The target is a GNAT family acetyltransferase from Bacillales.

Target sequence: MIQLKTERCLIRPFQQSDMARFISYRNNDVWMQHQGFKGLTQSEYEQALLKPADLKTGVQLAIISQKADRLIGDLYLQTEGKSVWLGYTIHPDHARQGYASEAVLGAMDYLATQGFETIKAGIAEDNTASIELIKKLGYRFLEIEDGEAIYLYALRQVGQ

Starting minibinder sequence: MLTEEELDAILEEIKRIAAKFSFGKSLAASIIRKFNKADLEEKRKMVEEARPTIERYLPILEQ

Predicted complex (target, then binder):
Amino acid sequence: MIQLKTERCLIRPFQQSDMARFISYRNNDVWMQHQGFKGLTQSEYEQALLKPADLKTGVQLAIISQKADRLIGDLYLQTEGKSVWLGYTIHPDHARQGYASEAVLGAMDYLATQGFETIKAGIAEDNTASIELIKKLGYRFLEIEDGEAIYLYALRQVGQ
Amino acid sequence: MLTEEELDAILEEIKRIAAKFSFGKSLAASIIRKFNKADLEEKRKMVEEARPTIERYLPILEQ
């Protein structure tokens, strides 16, 4: 079971209790304008999210505020060899409070302990907020692929 | 043993899954590019490696 903690967050597999808040922002077309995995029914989200977490099939993890004990966003991880693709979304009520960078940094630390070598993030070219965030975290531009800017981070090898 | 036509059909299902459940276009594009470069035997291996992902998500699309 994938579970990690940051200063303010618990990152864990989705539970049934997370679904209402998840759906509220995932079906917000304006908030999700730059991202996929949206506009589904509750049943479709549940079938996708409530199965056992597995990095190889792709996994969506819940970002939980430890203080409020409720969902404030989600983190996507999908392996590709020694690389991991990463995506994230923060609930609009919790935006611009450092939660996205905190969660991404926590994931980077976790992935380093798991023996992965790189992290990739594909970000829509006009999503300037996400691009600024990922650049501040030390990701570097790699290339444009199918309308997205791909950023890459080289992980330190733990136990080397 | 899967034919080239059958492998192309499975790629279309992978594209549908990626379009619906991927959180970014770049992962889908990476998969497609790698598949298009692969020879027939590599394509077969890629499909077998993708089987858990297909089994997880394809039934949802067929509701």
């Amino acid at each position: 079971m994938i579970q990690l903690k940051t200063e303010r967050c618990l990152i864990r597999p989705f539970q049934q209790s997370d679904m209402a808040r998840f759906i509220s922002y995932r079906n917000n077309d304006v908030w999700m304008q730059h991202q996929g995995f949206k506009g589904l029914t509750q049943s479709e989200y549940e079938q996708a999210l409530l199965k056992p977490a597995d990095l190889k099939t792709g996994v969506q993890l819940a970002i939980i505020s430890q203080k409020a004990d409720r969902l404030i966003g989600d983190l996507y991880l999908q392996t590709e060899g020694k690389s991991v693709w990463l995506g994230y979304t923060i609930h609009p009520d919790h935006a611009r409070q450092g939660y996205a960078s905190e969660a991404v940094l926590g994931a980077m630390d976790y992935l380093a302990t798991q023996g992965f070598e790189t992290i990739k993030a594909g970000i829509a070219e006009d999503n300037t907020a996400s691009i600024e965030l990922i650049k501040k975290l030390g990701y570097r531009f790699l290339e444009i692929e199918d309308g997205e800017a791909i950023y890459l981070y080289a992980l330190r090898q733990v136990g080397q | 043993m899967l034919t080239e036509e059958e492998l192309d059909a499975i790629l279309e299902e992978i594209k549908r899954i990626a379009a619906k459940f991927s959180f970014g276009k770049s992962l889908a594009a990476s998969i497609i590019r790698k598949f298009n470069k692969a020879d027939l035997e590599e394509k077969r291996k890629m499909v077998e490696e993708a089987r858990p992902t297909i089994e997880r998500y394809l039934p949802i699309l067929e509701q």

All structures and outcomes here are computed rather than measured, so real binding may differ.

## Trial 1: F23→L + I60→E

The binder mutations F23→L + I60→E are predicted to weaken binding greatly relative to the starting design, our first reference. The binder's loop residue F23 rests against target R26, F37, Q60 and Y76, while its I60, in helix 3, lies against target E44, Q47 and A48. The variant cannot be placed reliably. Losing the ring and bringing a negative charge near target E44 could both contribute.

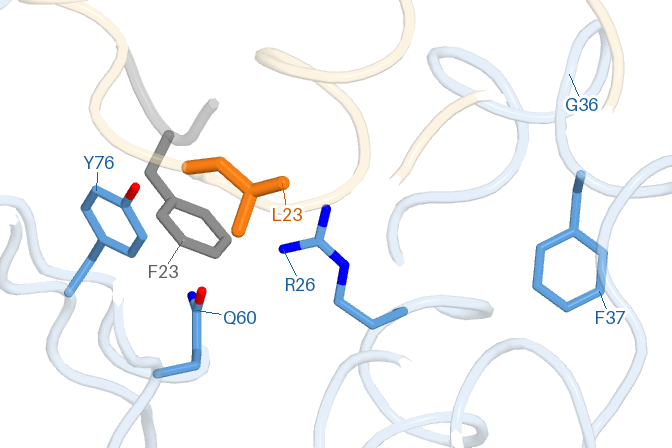
F23→L, with the old side chain in gray, the new one in orange, and target R26, F37, Q60 and Y76 in blue. Each close-up shows one of several predicted models, with close polar atoms joined by dashes; only those that persist from model to model count as bonds in the text.

## Trial 2: R56→N

R56→N comes out behind in the prediction. From binder helix 3, arginine hydrogen-bonds to target T57 and the backbone of target A48 and P52, and lies along K51. Asparagine may be too short to span this patch, although the variant's position is too uncertain to confirm that.

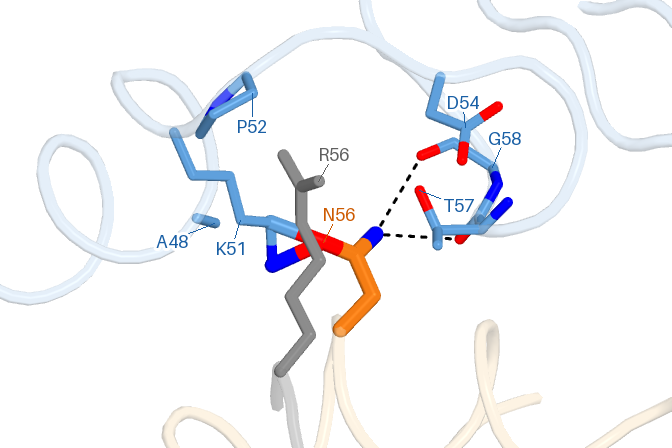
R56→N beside target A48, K51, P52 and T57.

## Trial 3: F23→Q + Q63→H

With F23→Q + Q63→H, predicted binding is weaker. The pair replaces both the ring that meets target F37 and Y76 and the binder's terminal glutamine, which hydrogen-bonds to target Q47. No dependable complex emerges, and with both changed together, neither mutation can be blamed alone.

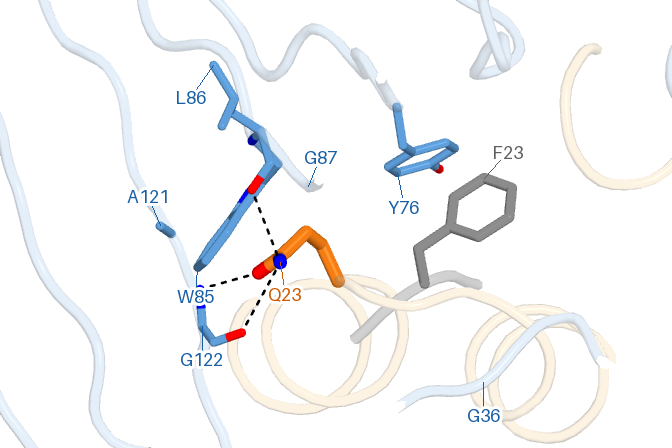
F23→Q with target G36, Y76, W85 and G87.

## Trial 4: Q63→T

Q63→T is predicted to be deleterious. Threonine is polar like glutamine, but shorter, and may fail to reach target Q47 from the binder's end. This is an inference from the old hydrogen bond, since the new arrangement is unresolved.

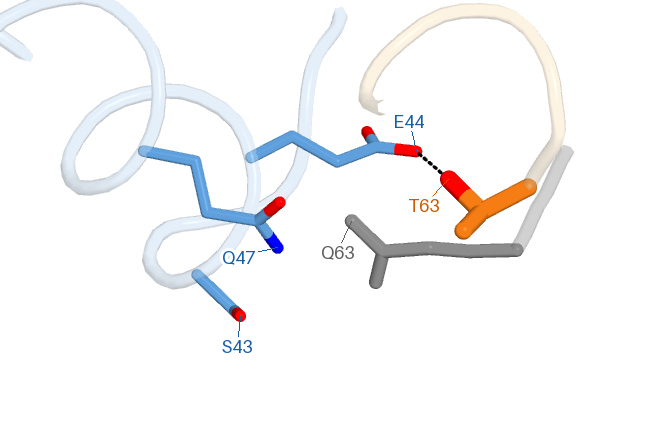
Q63→T near target S43, E44 and Q47.

## Trial 5: F23→V

The F23→V variant is predicted to bind worse than the reference. Valine keeps the binder loop hydrophobic, but probably cannot reach across target R26, F37, Q60 and Y76 as phenylalanine does. Its own contacts cannot be assigned with confidence.

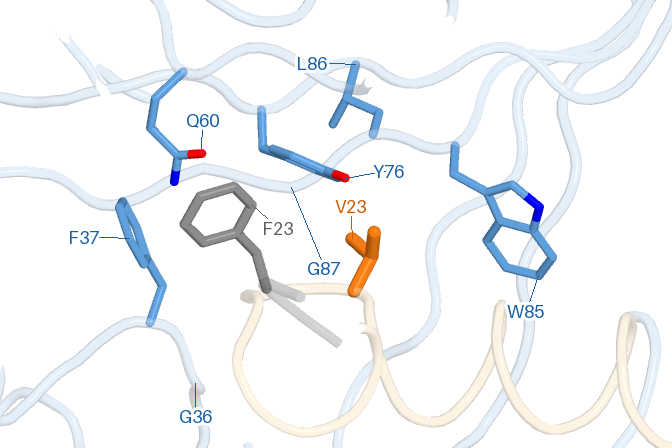
F23→V among target F37, Q60, Y76 and W85.

## Trial 6: F23→N

F23→N is predicted to weaken binding. A short amide replaces the ring in the binder loop, and the design finds no well-defined position. Asparagine plausibly gives up the packing against target F37 and Y76 without reaching other partners in return.

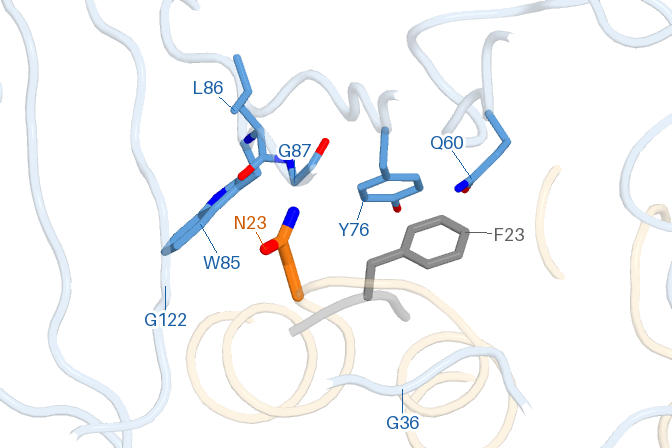
F23→N, overlaid on the reference pose, with target G36, Q60, Y76 and W85.

## Trial 7: S26→M + P52→T

S26→M + P52→T comes out far behind in the prediction. In binder helix 2, S26 fits against target W85 and I150 and hydrogen-bonds to target E148; in helix 3, P52 only grazes target T57. Methionine may crowd a site that holds a small residue, and replacing proline may alter the helix. Without a trustworthy complex, both explanations stay open.

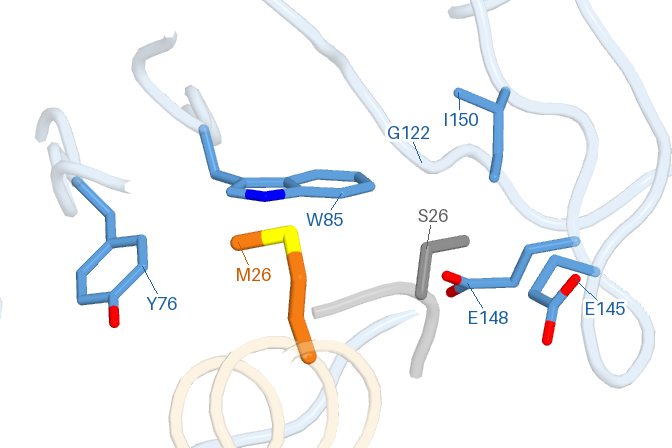
S26→M, overlaid on the reference pose, with target W85, E148 and I150.

## Trial 8: S26→G + R56→H

S26→G + R56→H is predicted to strengthen binding greatly, and this variant becomes the reference. Binder G26 gives up serine's side-chain contacts but keeps the hydrogen bond from its backbone to target E148. Binder H56 still bonds to the backbone of target A48 and leans on K51 and T57, though arginine's other hydrogen bonds disappear.

The neighbours adjust too: binder L27 trades target Y76 for E80, binder P52 settles against target T57, and binder T53 gains a hydrogen bond to target Q78. The smaller residues may let both helices seat more comfortably, but the credit belongs to the pair.

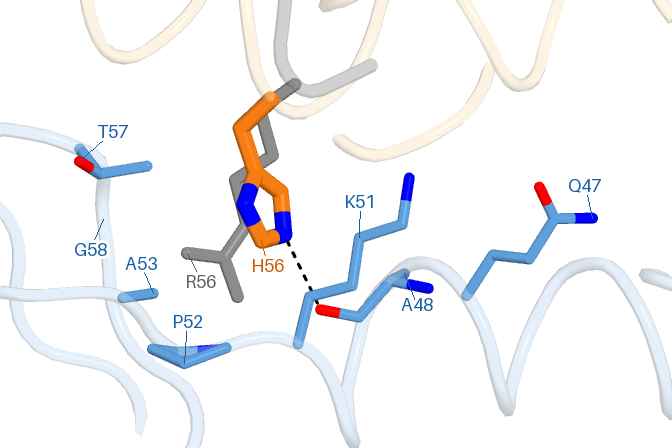
R56→H beside target A48, K51, P52 and T57.

## Trial 9: F21→N

Predicted binding is much weaker with F21→N. In binder helix 1, F21 covers a hydrophobic patch formed by target F37, L40 and A48. A small polar amide is a poor match for that surface, which may be why the variant has no convincing placement.

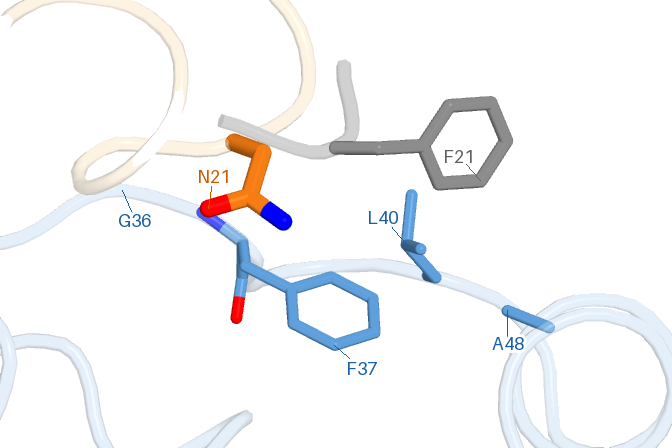
F21→N, overlaid on the reference pose, with target F37, L40 and A48.

## Trial 10: A18→H + K20→R

A18→H + K20→R comes out ahead in the prediction, and both helix 1 mutations are carried forward. Binder R20 does what lysine did, touching target L40 and forming a salt bridge with target E44. Binder H18 just brushes target Q78, where alanine had no consistent contact, and binder K25 gains a hydrogen bond to the backbone of target D146. These small differences do not clearly explain the gain.

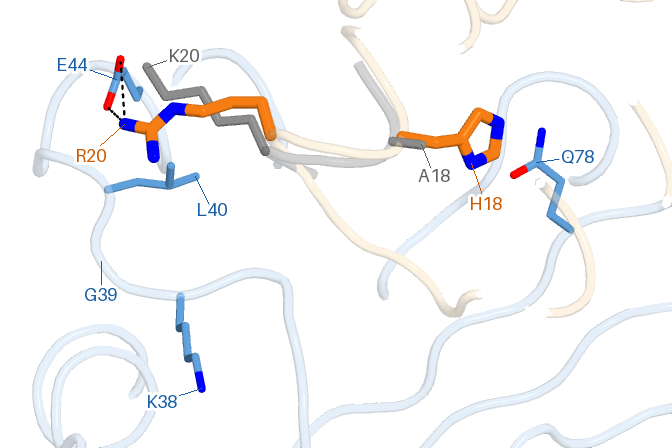
A18→H + K20→R with target L40, E44 and Q78.

## Trial 11: F21→W + A29→T

F21→W + A29→T is predicted to be strongly deleterious. Binder W21 still meets target F37 but exchanges L40 for Y76. Next to it, binder R20 loses target L40 and the E44 salt bridge, gaining a backbone hydrogen bond with F37, and binder K25 loses its bond to target D146. In binder helix 2, T29 touches target E145 as alanine did. The pattern suggests that the larger ring displaces the end of helix 1, though threonine may share the blame.

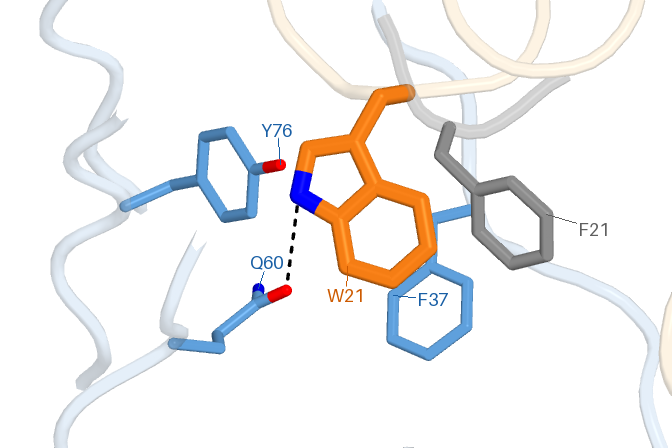
F21→W, with the reference binder overlaid on the new pose, beside target F37, Q60 and Y76.

## Trial 12: F23→Q

With F23→Q alone, the design is predicted to bind better and becomes the reference. Glutamine gives up the ring's packing against target F37 and Y76, but hydrogen-bonds to target R26 and Q60, while its backbone pairs with that of target G36. Binder F21 now touches target A48 and binder E49 bonds to the backbone of target G81, although the bond from binder K25 to target D146 goes.

The site thus offers polar partners, which glutamine may reach where the shorter asparagine cannot. In trial 3 this mutation came with Q63→H and in an earlier background, and either difference could explain the opposite result.

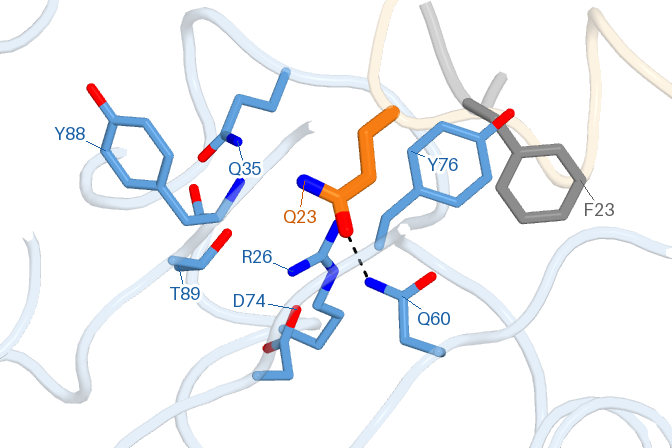
F23→Q among target R26, Q35, Q60 and Y76.

## Trial 13: L27→F + E49→L

L27→F + E49→L is predicted to weaken binding. In binder helix 2, F27 meets the same target residues as leucine: Q78, E80 and W85. In helix 3, L49 cannot make glutamate's hydrogen bond to target G81, and binder T53 loses its bond to target Q78. Binder Q23 also shifts its packing from target R26 to Q35 and G87 and bonds to the Y88 backbone. The lost helix 3 bonds are a plausible cost, whichever mutation is responsible.

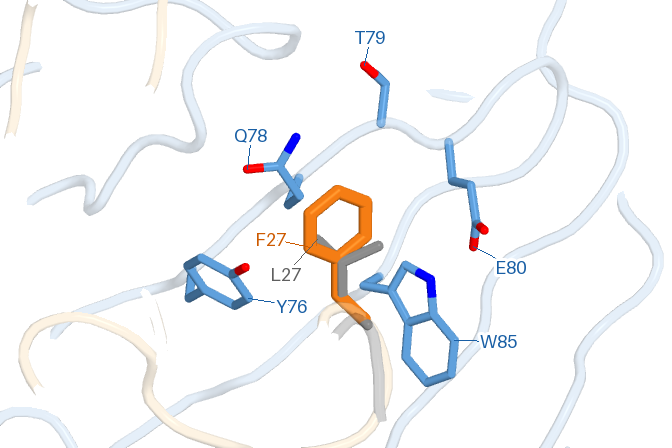
L27→F beside target Q78, E80 and W85.

## Trial 14: R33→E + Q63→E

The prediction puts R33→E + Q63→E far behind. In the reference, R33 of binder helix 2 forms a salt bridge with target E143; glutamate finds no lasting partner there. Binder E63 keeps the hydrogen bond to target Q47, while binder F21 and Y57 both lose touch with target A48. Each mutation adds negative charge near acidic target residues, E143 and E44 respectively, so repulsion is a reasonable explanation.

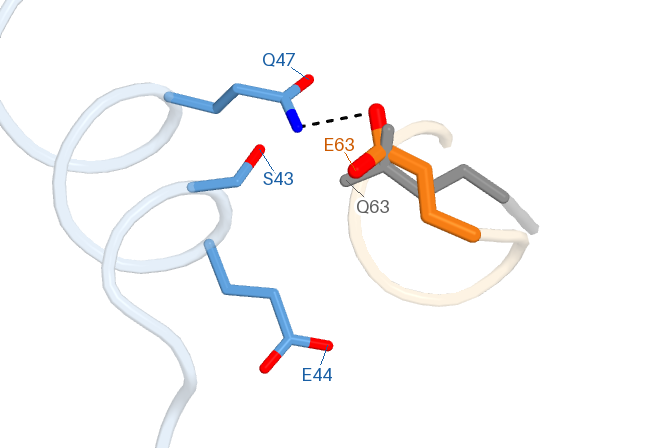
Q63→E near target S43, E44 and Q47.

## Trial 15: F21→M + G26→V

The F21→M + G26→V variant is predicted to bind much worse. Its placement is uncertain, leaving only the old contacts as a guide. Flexible methionine may cover target F37, L40 and A48 less well than a flat ring, and branched valine may obstruct the binder backbone's approach to target E148.

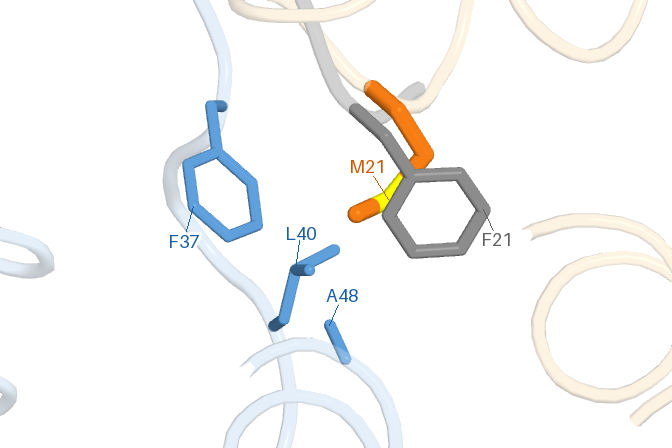
F21→M, overlaid on the reference pose, with target F37, L40 and A48.

## Trial 16: F21→Q + Q23→A

For F21→Q + Q23→A, predicted binding is far weaker. Glutamine brings a polar group to the hydrophobic patch around target F37, while alanine's side chain cannot hydrogen-bond to target R26 or Q60. No reliable complex results, plausibly because neighbouring anchors are removed together.

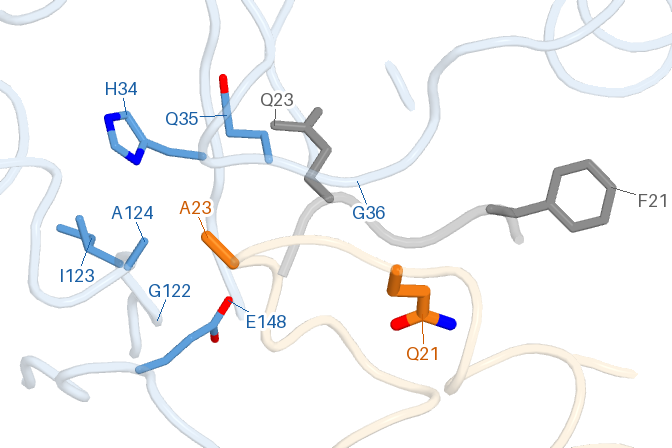
F21→Q + Q23→A, overlaid on the reference pose, with target H34, Q35, G36 and E148.

## Trial 17: L27→F + S30→L

L27→F + S30→L, both in binder helix 2, is predicted to be highly deleterious. Binder L30 gains packing against target W85, E145 and I150, but target E80 loses its hydrogen bond from binder S30, its contact with binder position 27 and its salt bridge with binder K34. The extra hydrophobic contact apparently fails to make up for leaving E80. L27→F is never tested alone, so its share is unknown.

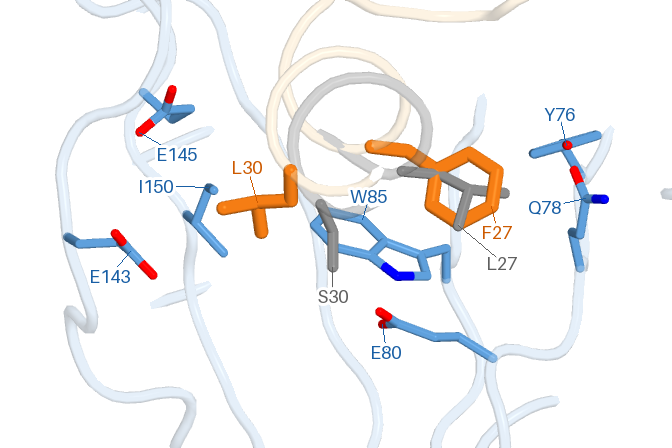
L27→F + S30→L with target Q78, E80, W85, E145 and I150.

## Trial 18: R20→K

R20→K is predicted to be neutral, and the reference keeps arginine. Either residue offers an aliphatic stem to target L40 and a positive tip to target E44. Their equivalence suggests that A18→H mattered more in trial 10, although the binder has since acquired Q23.

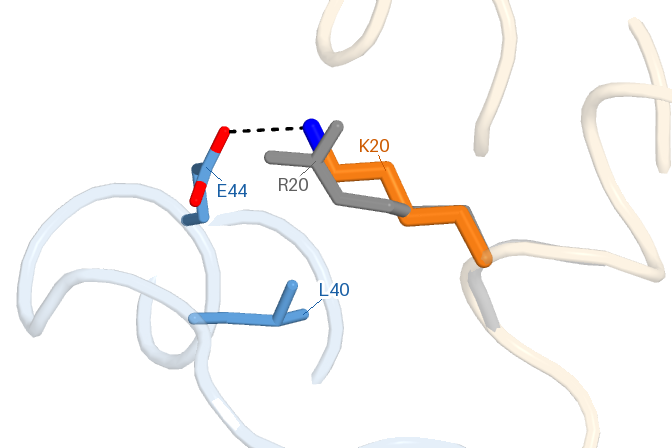
R20→K beside target L40 and E44.

## Trial 19: S30→N + T53→Q

S30→N + T53→Q is predicted to weaken binding sharply. Binder N30 keeps the hydrogen bond to target E80 and adds contact with W85. Binder Q53 still bonds to target T57 and Q78, but no longer to the K56 backbone. Elsewhere, binder F21, Q23 and L27 lose packing against target A48, R26 and Q78, respectively. The longer side chains may push the binder out of position, though the contacts hardly explain so large an effect.

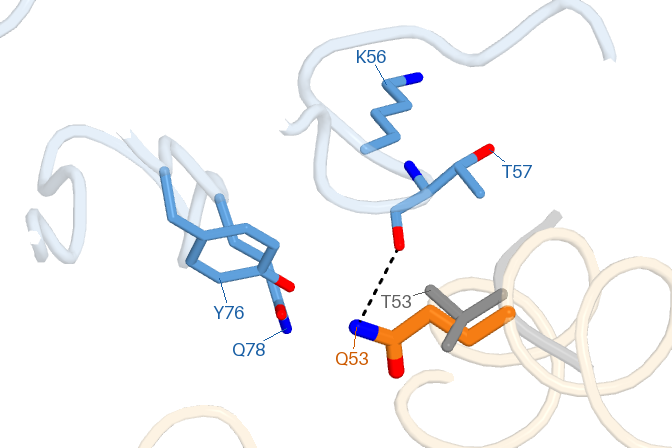
T53→Q with target K56, T57 and Q78.

## The overall best design

The reference from trial 12 is the best overall. It carries A18→H + K20→R + F23→Q + S26→G + R56→H, has a confidently modelled interface, and is predicted to bind far better than the starting design.

Final sequence: MLTEEELDAILEEIKRIHARFSQGKGLAASIIRKFNKADLEEKRKMVEEARPTIEHYLPILEQ

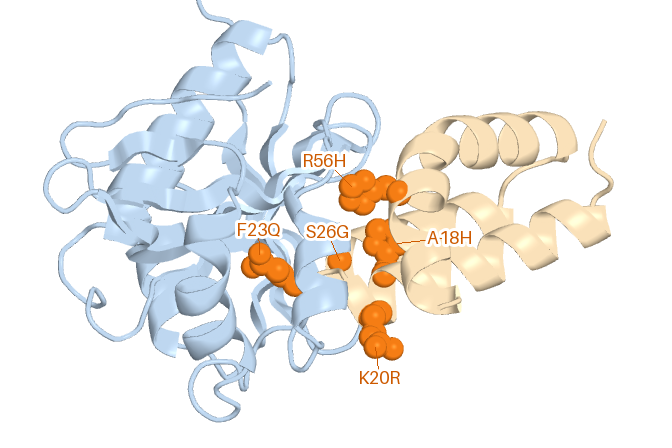
The final complex, with the target in pale blue, the binder in pale orange, and side chains that differ from the start as orange spheres.

## What this target wants from a binder

In helix 1 and the following loop, the predictions favor phenylalanine at binder position 21, against target F37, L40 and A48, with lysine or arginine at 20 for target E44. The backbone of binder S22 pairs with target F37, and in the final background glutamine at 23 reaches target R26 and Q60. Histidine at 18 may help, for unclear reasons.

In helix 2, they favor glycine at 26 beside target E148, leucine at 27 against target W85, and serine at 30 for target E80. Positive residues at 33 and 34 complement target E143 and E80.

In helix 3, the favored design bonds to the target backbone through binder E49, T53, H56 and Y57, with the evidence for H56 tied to G26. Binder I60 adds packing, and the terminal Q63 reaches target Q47.

The predictions argue against asparagine at binder positions 21, 23 or 56, valine at 23 and threonine at 63. Less certainly, because the evidence comes from paired mutations, they also discourage other replacements of F21, larger side chains at 26, 27, 30 and 53, and new negative charges facing the target's acidic residues.